Student: The target is the YagK/YfjJ domain-containing protein from the Vibrio harveyi group.

Target sequence: MNNQTTLHDADSFEGELYRGYQVDTEECHLSSSMLATLFSSYQSTLKRIPHCYVFRFRLRVPNDQRYQAKTLINQWFYRLCYYRQHEKINVIWKREVTGTGVVSYRFTMFFSVGSEVPMMTEQQTRKQLRKDIRRTWARTMSVNRSEVHHLCIFLNQPLLELNKADGDYEYRHRWLFYVLSRQAKSGSPYASETQSLIGSFISKSNQTNTRRKSQ

Starting binder sequence: MRAVRRYVRRLRKRLGKKFKIFAQASTTSKEGGKRVVDVKLFIWDDDDDDSFKFIYMDVTLEVDD

Folding the sequences together gives this model.
Amino acid sequence: MNNQTTLHDADSFEGELYRGYQVDTEECHLSSSMLATLFSSYQSTLKRIPHCYVFRFRLRVPNDQRYQAKTLINQWFYRLCYYRQHEKINVIWKREVTGTGVVSYRFTMFFSVGSEVPMMTEQQTRKQLRKDIRRTWARTMSVNRSEVHHLCIFLNQPLLELNKADGDYEYRHRWLFYVLSRQAKSGSPYASETQSLIGSFISKSNQTNTRRKSQ
Amino acid sequence: MRAVRRYVRRLRKRLGKKFKIFAQASTTSKEGGKRVVDVKLFIWDDDDDDSFKFIYMDVTLEVDD
């Protein structure tokens, strides 16, 4: 009974492997264009930062500023990188809109594990990172601390560590892509908008020529 | 690979519906004349709060063929 024309849609991805990587199709079809952007950003990130921590969080954009959301997260990322100049930082972001029209960006942040920093526990690192994310978002939004607290959504999760030198790296980085692949879910009512739904930002440390795709 | 799929299916029954399992076969080899495959497993609660809290396991399975 199904009309197979959707199986030939140029943007519809069918299958369990994307370029040899398992992807999560359990609940929906994935977008080939979003998978391509996600995969490219992910591979570039792992090449740039072979030993990294990974952290996920969301930033909400107040409704009255939703039309400037992309510009605001770009400004936020610039400020965050200024506060954390000693690190290489890549983010992969997904633009999401709730049923009530609230714009939220889901971030997967990759940042370098530095040997120069004082030894901090994973918990201390995560706590400082949350503080930096929150205060830079507050400054970007021109809001006070109590207001920004509702705009930063931190999942109760540890930092994930990826180290290309580890023997289990091959399995860990493939598992993470499987987890991230859900962000390429098709069928969003906003998938046909002119705004990109998935993208990435890269810190400027010593990689000035890598900024051409951030727009 | 039938042996890996069967193992994952049994494991899922024991863990319940809320857990996700990611399995990747790494090698197929012979040990004492038997074919074996090494499988890396990631098991996690698909709850939004626990996406990076996972169990990582290494198992070796005999393959009949």

Tutor: The structures and binding effects here are computed estimates that only experiments could confirm.

Student: The first round is Phe42→Gln. This binder strand residue rests against the target's helical Tyr171, Arg172 and Trp175. Does the variant lose or gain predicted affinity?

Tutor: It is predicted to lose affinity, so the starting design stays as the parent sequence. Gln42 hydrogen-bonds to Tyr171 and still meets Trp175, but loses Arg172. Polar bonds probably cannot replace a broad ring on this aromatic surface.

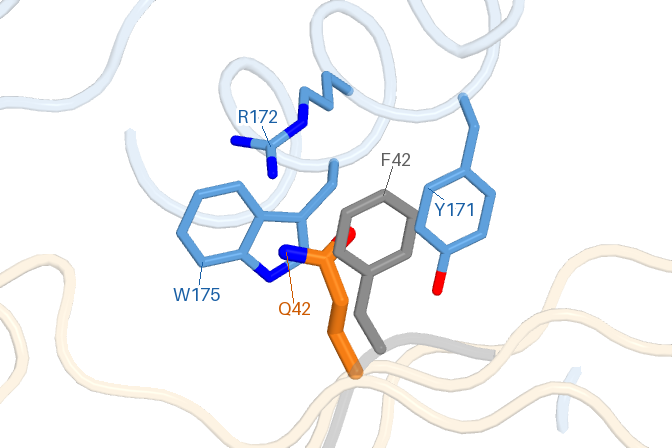
Phe42→Gln beside Tyr171, Arg172 and Trp175, with the old side chain gray, the new one orange and target residues blue. In every panel, a dashed line is a polar contact in that particular model; some don't hold up in repeat predictions, and the text doesn't count them.

Student: Is the binder predicted to bind better with Arg12→Gln/Phe22→Arg? Helical Arg12 grazes the target's Glu26, while Phe22, on a strand, lies against its Gln22, Arg174, Trp175 and Tyr178.

Tutor: No, far worse in the prediction, which finds no reliable binding arrangement. Replacing a ring with a positive charge near the target's Arg174 is a plausible cause, but the two substitutions cannot be separated.

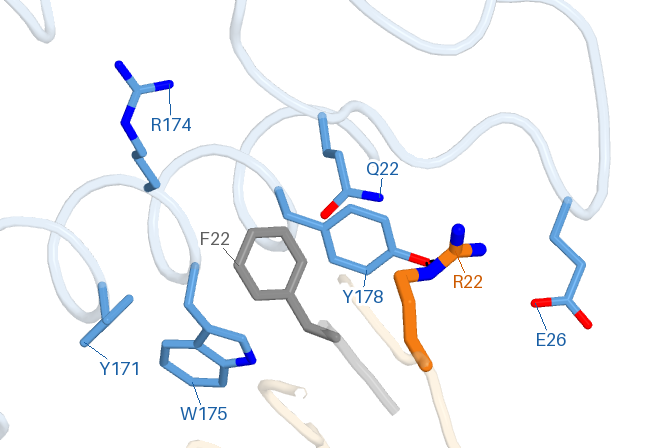
Phe22→Arg with the target's Gln22, Arg174, Trp175 and Tyr178.

Student: How does Arg12→Glu alone, at that position skimming the target's Glu26, stack up against the parent sequence?

Tutor: Behind it, as modelled. Glu12 makes no lasting contact, and the binder's Ala23 loses its backbone hydrogen bond to the target's Gln22. A negative charge may be unwelcome near Glu26.

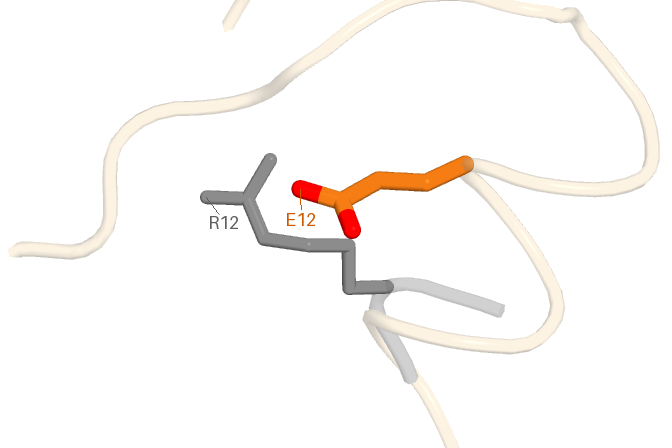
Arg12→Glu, with the old binder laid onto the new pose and no target residue close enough to draw.

Student: True or false: Phe52→Leu is expected to cost some binding. This loop residue touches the target's Val54, Arg56, Leu160, Trp175 and Leu176.

Tutor: False; it is predicted to gain binding and becomes the parent sequence. Leu52 gives up only Leu176, while the binder's Asp50 reaches the target's Arg58 and Leu155, and its Lys53 reaches Gln157. A smaller hydrophobic side chain may let the loop settle closer.

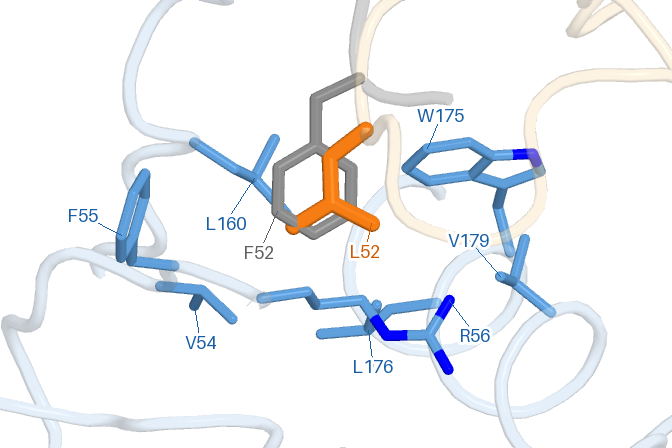
Phe52→Leu among the target's Val54, Arg56, Leu160, Trp175 and Leu176.

Student: Does Phe42→Tyr/Leu52→Met lose or gain computed affinity? Phe42 covers the target's Tyr171, Arg172 and Trp175, and Leu52 its Val54, Arg56, Leu160 and Trp175.

Tutor: It loses predicted affinity. Tyr42 keeps the same partners. Met52 adds the target's Phe55 and a backbone hydrogen bond to Gln157, but leaves Trp175. That departure could matter, although the added hydroxyl at position 42 could also be responsible.

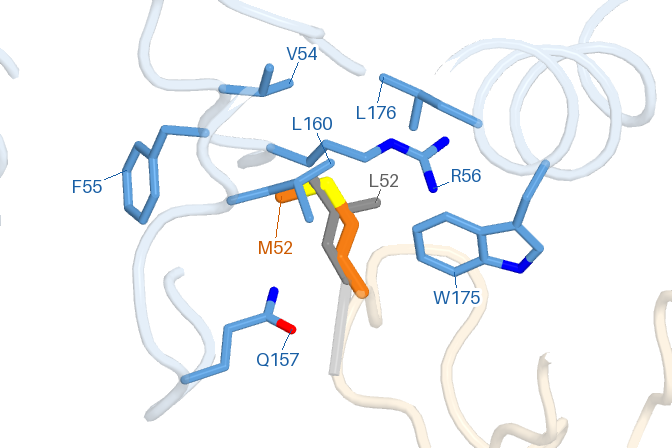
Leu52→Met with the target's Val54, Phe55, Arg56, Gln157, Leu160 and Trp175.

Student: Is predicted binding better with Ser26→Met? This binder loop serine has no regular partner in the parent sequence.

Tutor: No, it is computed to be about the same, so serine stays. Met26 reaches the target's Tyr171, perhaps adding little because other binder residues already cover that ring.

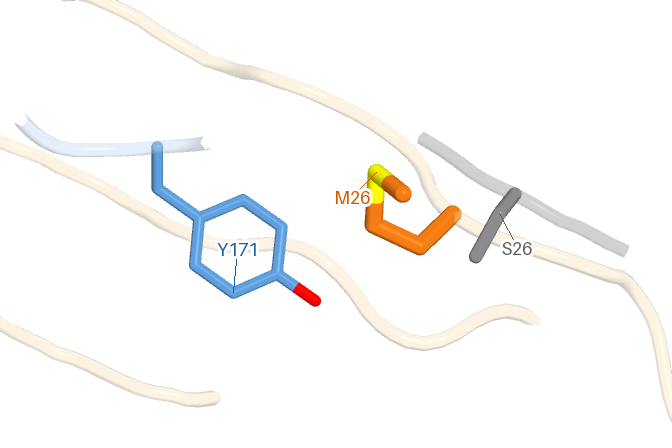
Ser26→Met next to the target's Tyr171.

Student: How does Arg9→Asn compare? Arg9 sits in the binder's helix without holding on to the target.

Tutor: Roughly level in the prediction, and it is not kept. Asn9 finds no partner either, suggesting that this charge contributes little.

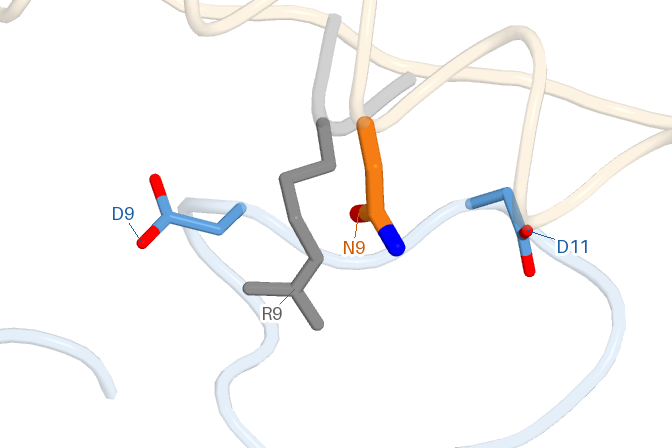
Arg9→Asn with the target's Asp9 and Asp11.

Student: True or false: Phe22→Tyr is expected to cost binding. The existing ring meets the target's Gln22, Arg174, Trp175 and Tyr178.

Tutor: False; predicted binding is retained, though without a gain Phe22 stays. Tyr22 keeps all those partners, so the ring seems to do the work, with room for a hydroxyl.

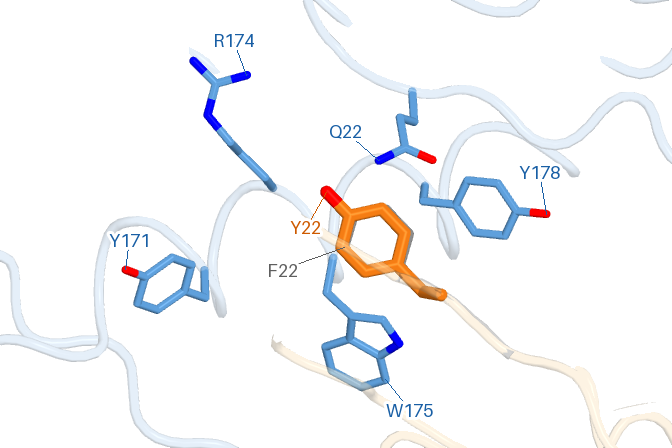
Phe22→Tyr with the target's Gln22, Arg174, Trp175 and Tyr178.

Student: Is modelled affinity lost or gained with Ala25→Thr/Asp49→Glu? Ala25, on a strand, has no stable contact. Loop residue Asp49 has a backbone hydrogen bond to the target's Arg56 and a salt bridge to Arg182.

Tutor: Neither is predicted, and the parent sequence stands. Thr25 stays unengaged. Glu49 keeps the Arg56 bond and trades Arg182 for the target's Arg106, but approaches the like-charged Glu96, while the binder's Asp50 leaves Arg58. These changes may cancel.

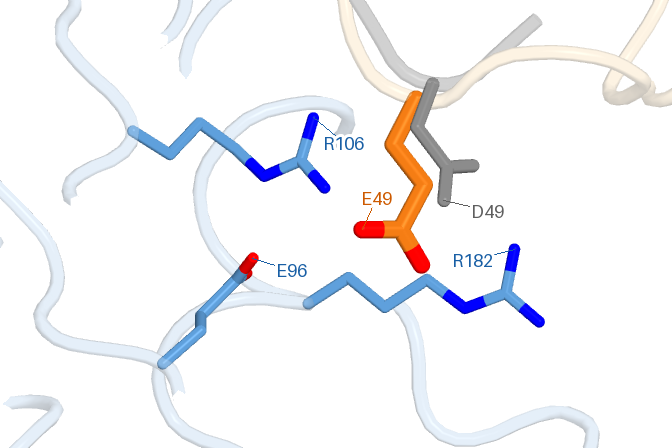
Asp49→Glu among the target's Glu96, Arg106 and Arg182.

Student: Does Val8→Leu improve predicted binding? This valine in the binder's helix has no persistent target contact.

Tutor: No, the estimate is about the same, so valine remains. Leu8 makes no lasting contact either, presumably leaving its extra bulk unused.

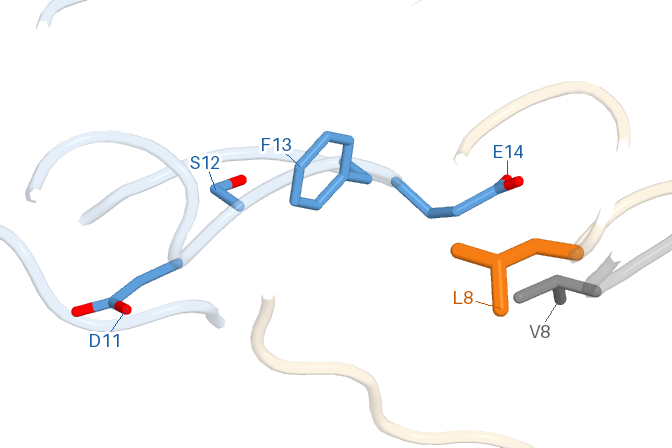
Val8→Leu with the target's Asp11, Ser12, Phe13 and Glu14.

Student: Where does Arg12→His/Phe42→Leu stand against the parent sequence? Arg12 currently has no firm partner, and Phe42 lies against the target's Tyr171, Arg172 and Trp175.

Tutor: Far behind it in the prediction. His12 just brushes the target's Glu26, Leu42 loses Arg172, and the binder's Ala23 again loses its bond to Gln22. Separate substitutions at both positions have already lowered predicted binding, so both may contribute. Hydrophobicity alone may not suffice at position 42.

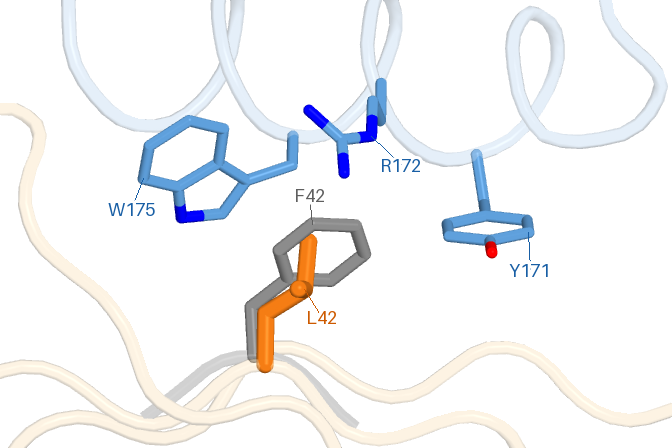
Phe42→Leu beside the target's Tyr171, Arg172 and Trp175.

Student: True or false: Ala25→Arg/Phe54→Tyr is predicted to cost binding. Ala25 is unengaged, and loop residue Phe54 touches the target's Leu160 and Trp175.

Tutor: False; modelled binding holds level, and neither is adopted. Arg25 finds no partner. Tyr54 keeps Trp175, loses Leu160 and hydrogen-bonds to the target's Arg172, apparently an even exchange.

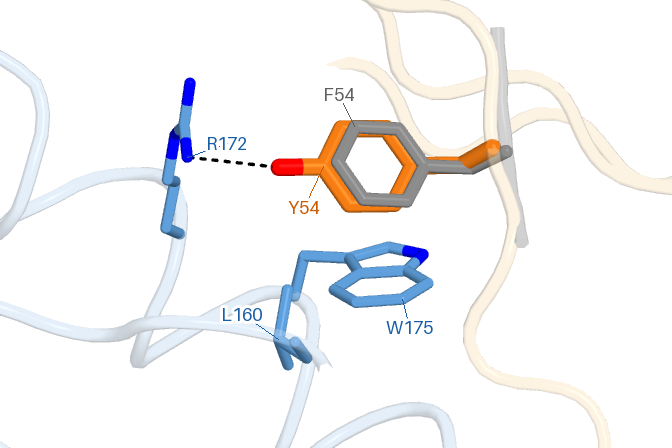
Phe54→Tyr with the target's Leu160, Arg172 and Trp175.

Student: Does Asp46→Val/Lys53→Arg lose or gain computed affinity? Both are loop residues: Asp46 forms a salt bridge with the target's Arg182, and Lys53 leans on its Gln157.

Tutor: Neither, by prediction, so the parent sequence is unchanged. Val46 only skims Arg182, and Arg53 shifts to the target's Pro158. The binder's Asp50 leaves Arg58 and Leu155 for a salt bridge with Arg56. The Asp46 bridge seems dispensable, or this rearrangement compensates.

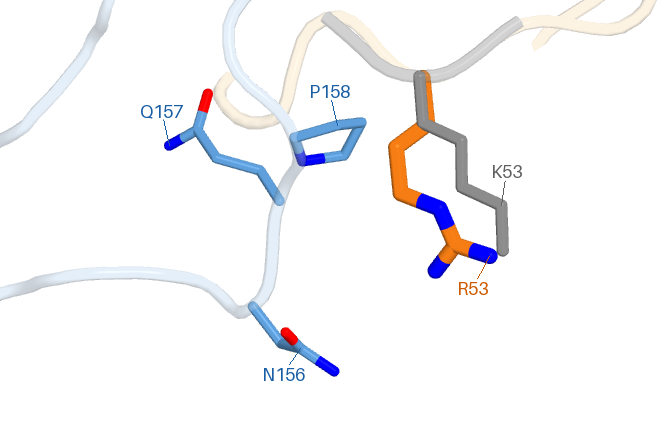
Lys53→Arg beside the target's Asn156, Gln157 and Pro158.

Student: Is modelled binding better with Leu52→Phe/Lys53→Pro? Leu52 nestles among the target's Val54, Arg56, Leu160 and Trp175, and Lys53 touches its Gln157.

Tutor: No, it is predicted to be far worse. Phe52 regains the target's Leu176 and makes a backbone hydrogen bond to Gln157, but Pro53 hardly reaches Gln157, and the binder's Asp49 loses its Arg182 bridge. Phenylalanine was already the less favored choice, and proline may add to the penalty by constraining the loop.

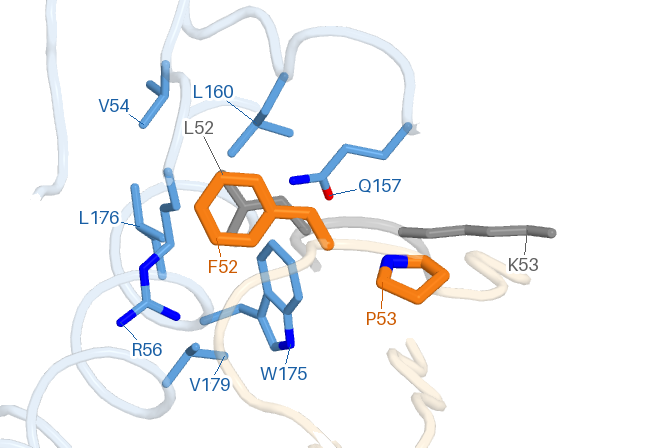
Leu52→Phe/Lys53→Pro with the target's Val54, Arg56, Gln157, Leu160, Trp175 and Leu176.

Student: How does Arg5→Lys/Ser51→Asn stack up? Helical Arg5 has no steady partner, and Ser51, in the loop, lightly touches the target's Leu155 and Gln157.

Tutor: Ahead in the prediction, so both enter the parent sequence. Lys5 stays unengaged, while Asn51's longer amide side chain hydrogen-bonds to Gln157. The binder's Asp48 gains a salt bridge to the target's Arg58 and Asp50 shifts toward Arg56, although Lys53 leaves Gln157. Asn51 is the likelier contributor, but it is not tested alone.

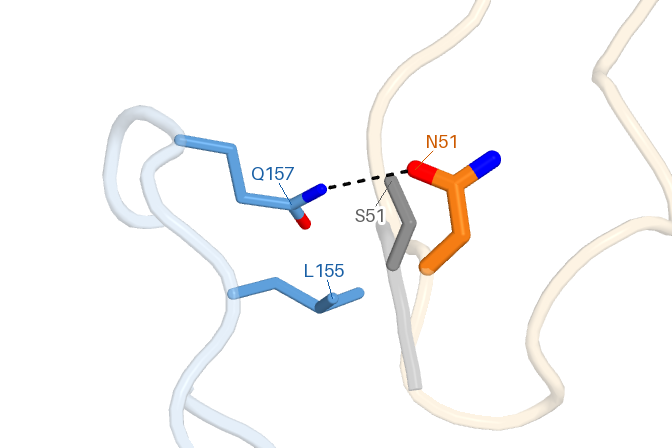
Ser51→Asn beside the target's Leu155 and Gln157.

Student: True or false: Gln24→His/Ser26→Met is expected to cost binding. Gln24, on a strand, rests on the target's Tyr171, while Ser26 has no consistent contact.

Tutor: False; computed binding is retained, and the parent sequence stays. His24 keeps Tyr171, and this time Met26 finds no partner. The hydrogen bond from Asn51 to the target's Gln157 gives way to a backbone one from the binder's Lys53, so Asn51's bond may be replaceable.

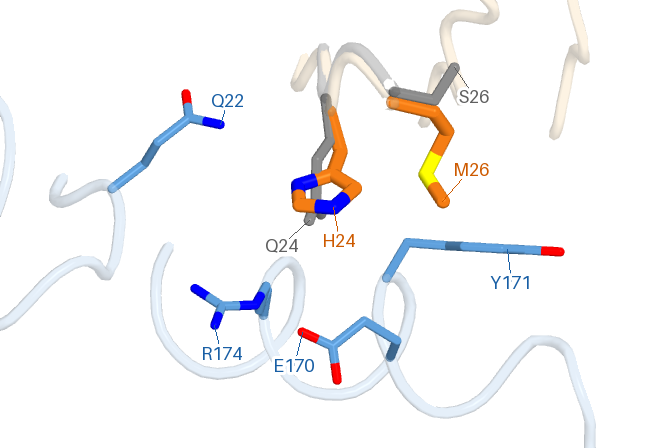
Gln24→His/Ser26→Met with the target's Gln22, Glu170, Tyr171 and Arg174.

Student: Does Asp49→Glu/Leu52→Ala lose or gain modelled affinity? Asp49 bonds to the target's Arg56 and Arg182. Leu52 sits among its Val54, Arg56, Leu160 and Trp175, with a backbone hydrogen bond to Gln157.

Tutor: It loses a great deal of predicted affinity, and no dependable arrangement emerges. Glu49 was tolerated earlier in another pairing, so suspicion falls on Ala52, which is probably too small to fill the hydrophobic pocket.

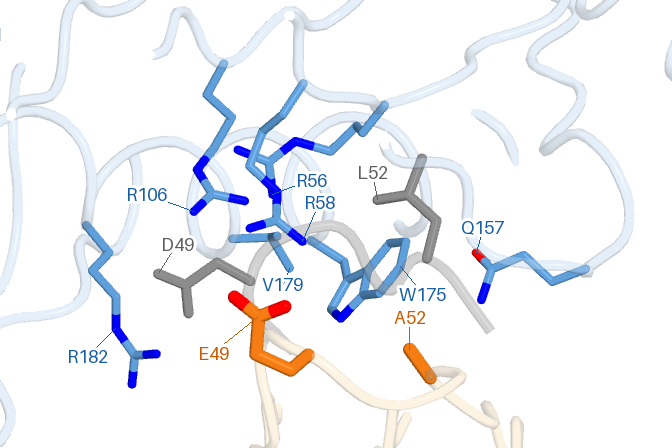
Asp49→Glu/Leu52→Ala laid onto the earlier design's pose, with the target's Arg56, Arg106, Gln157, Trp175 and Arg182.

Student: Which design is best overall?

Tutor: The one carrying Arg5→Lys/Ser51→Asn/Phe52→Leu. It is predicted to bind far better than the starting design, with a confidently modelled interface.

Final sequence: MRAVKRYVRRLRKRLGKKFKIFAQASTTSKEGGKRVVDVKLFIWDDDDDDNLKFIYMDVTLEVDD

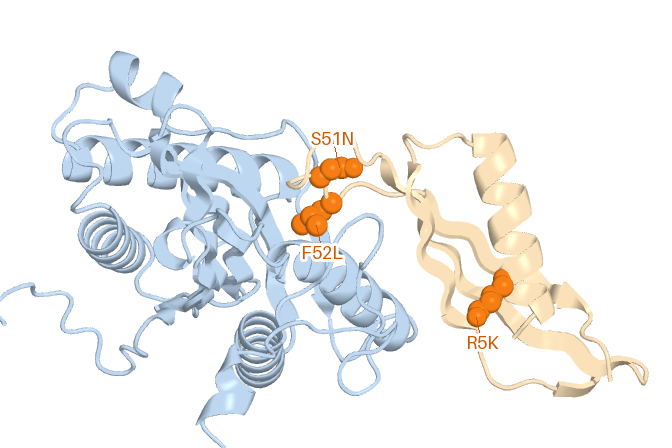
The whole final complex, with the target pale blue, the binder pale orange and side chains that differ from the start as orange spheres.

Student: What does this target want from a binder?

Tutor: The predictions favor aromatic cover for the target's helix around Tyr171, Trp175 and Tyr178. That means phenylalanine at binder position 42, and phenylalanine or tyrosine at 22 and 54. The binder's Trp44 also covers this helix, though it is never varied. At position 52 they favor leucine, a medium-sized hydrophobic residue that spans the target's Val54, Leu160 and Trp175.

Around that core, they favor complementary charge. In the final model the binder's Asp46, Asp48, Asp49 and Asp50 form an acidic loop facing the target's Arg56, Arg58, Arg106 and Arg182, with Asn51 bonding to Gln157. The binder's Arg12 forms a salt bridge with the target's Glu26, and its Lys20 with Asp24 and Glu26.

The predictions argue against glutamate at binder position 12, glutamine at 42 and a return to phenylalanine at 52. Arginine at 22, leucine at 42, alanine at 52 and proline at 53 also look risky, though each appears only in a pair. Substitutions at 8, 9, 25 and 26 offer no predicted gain.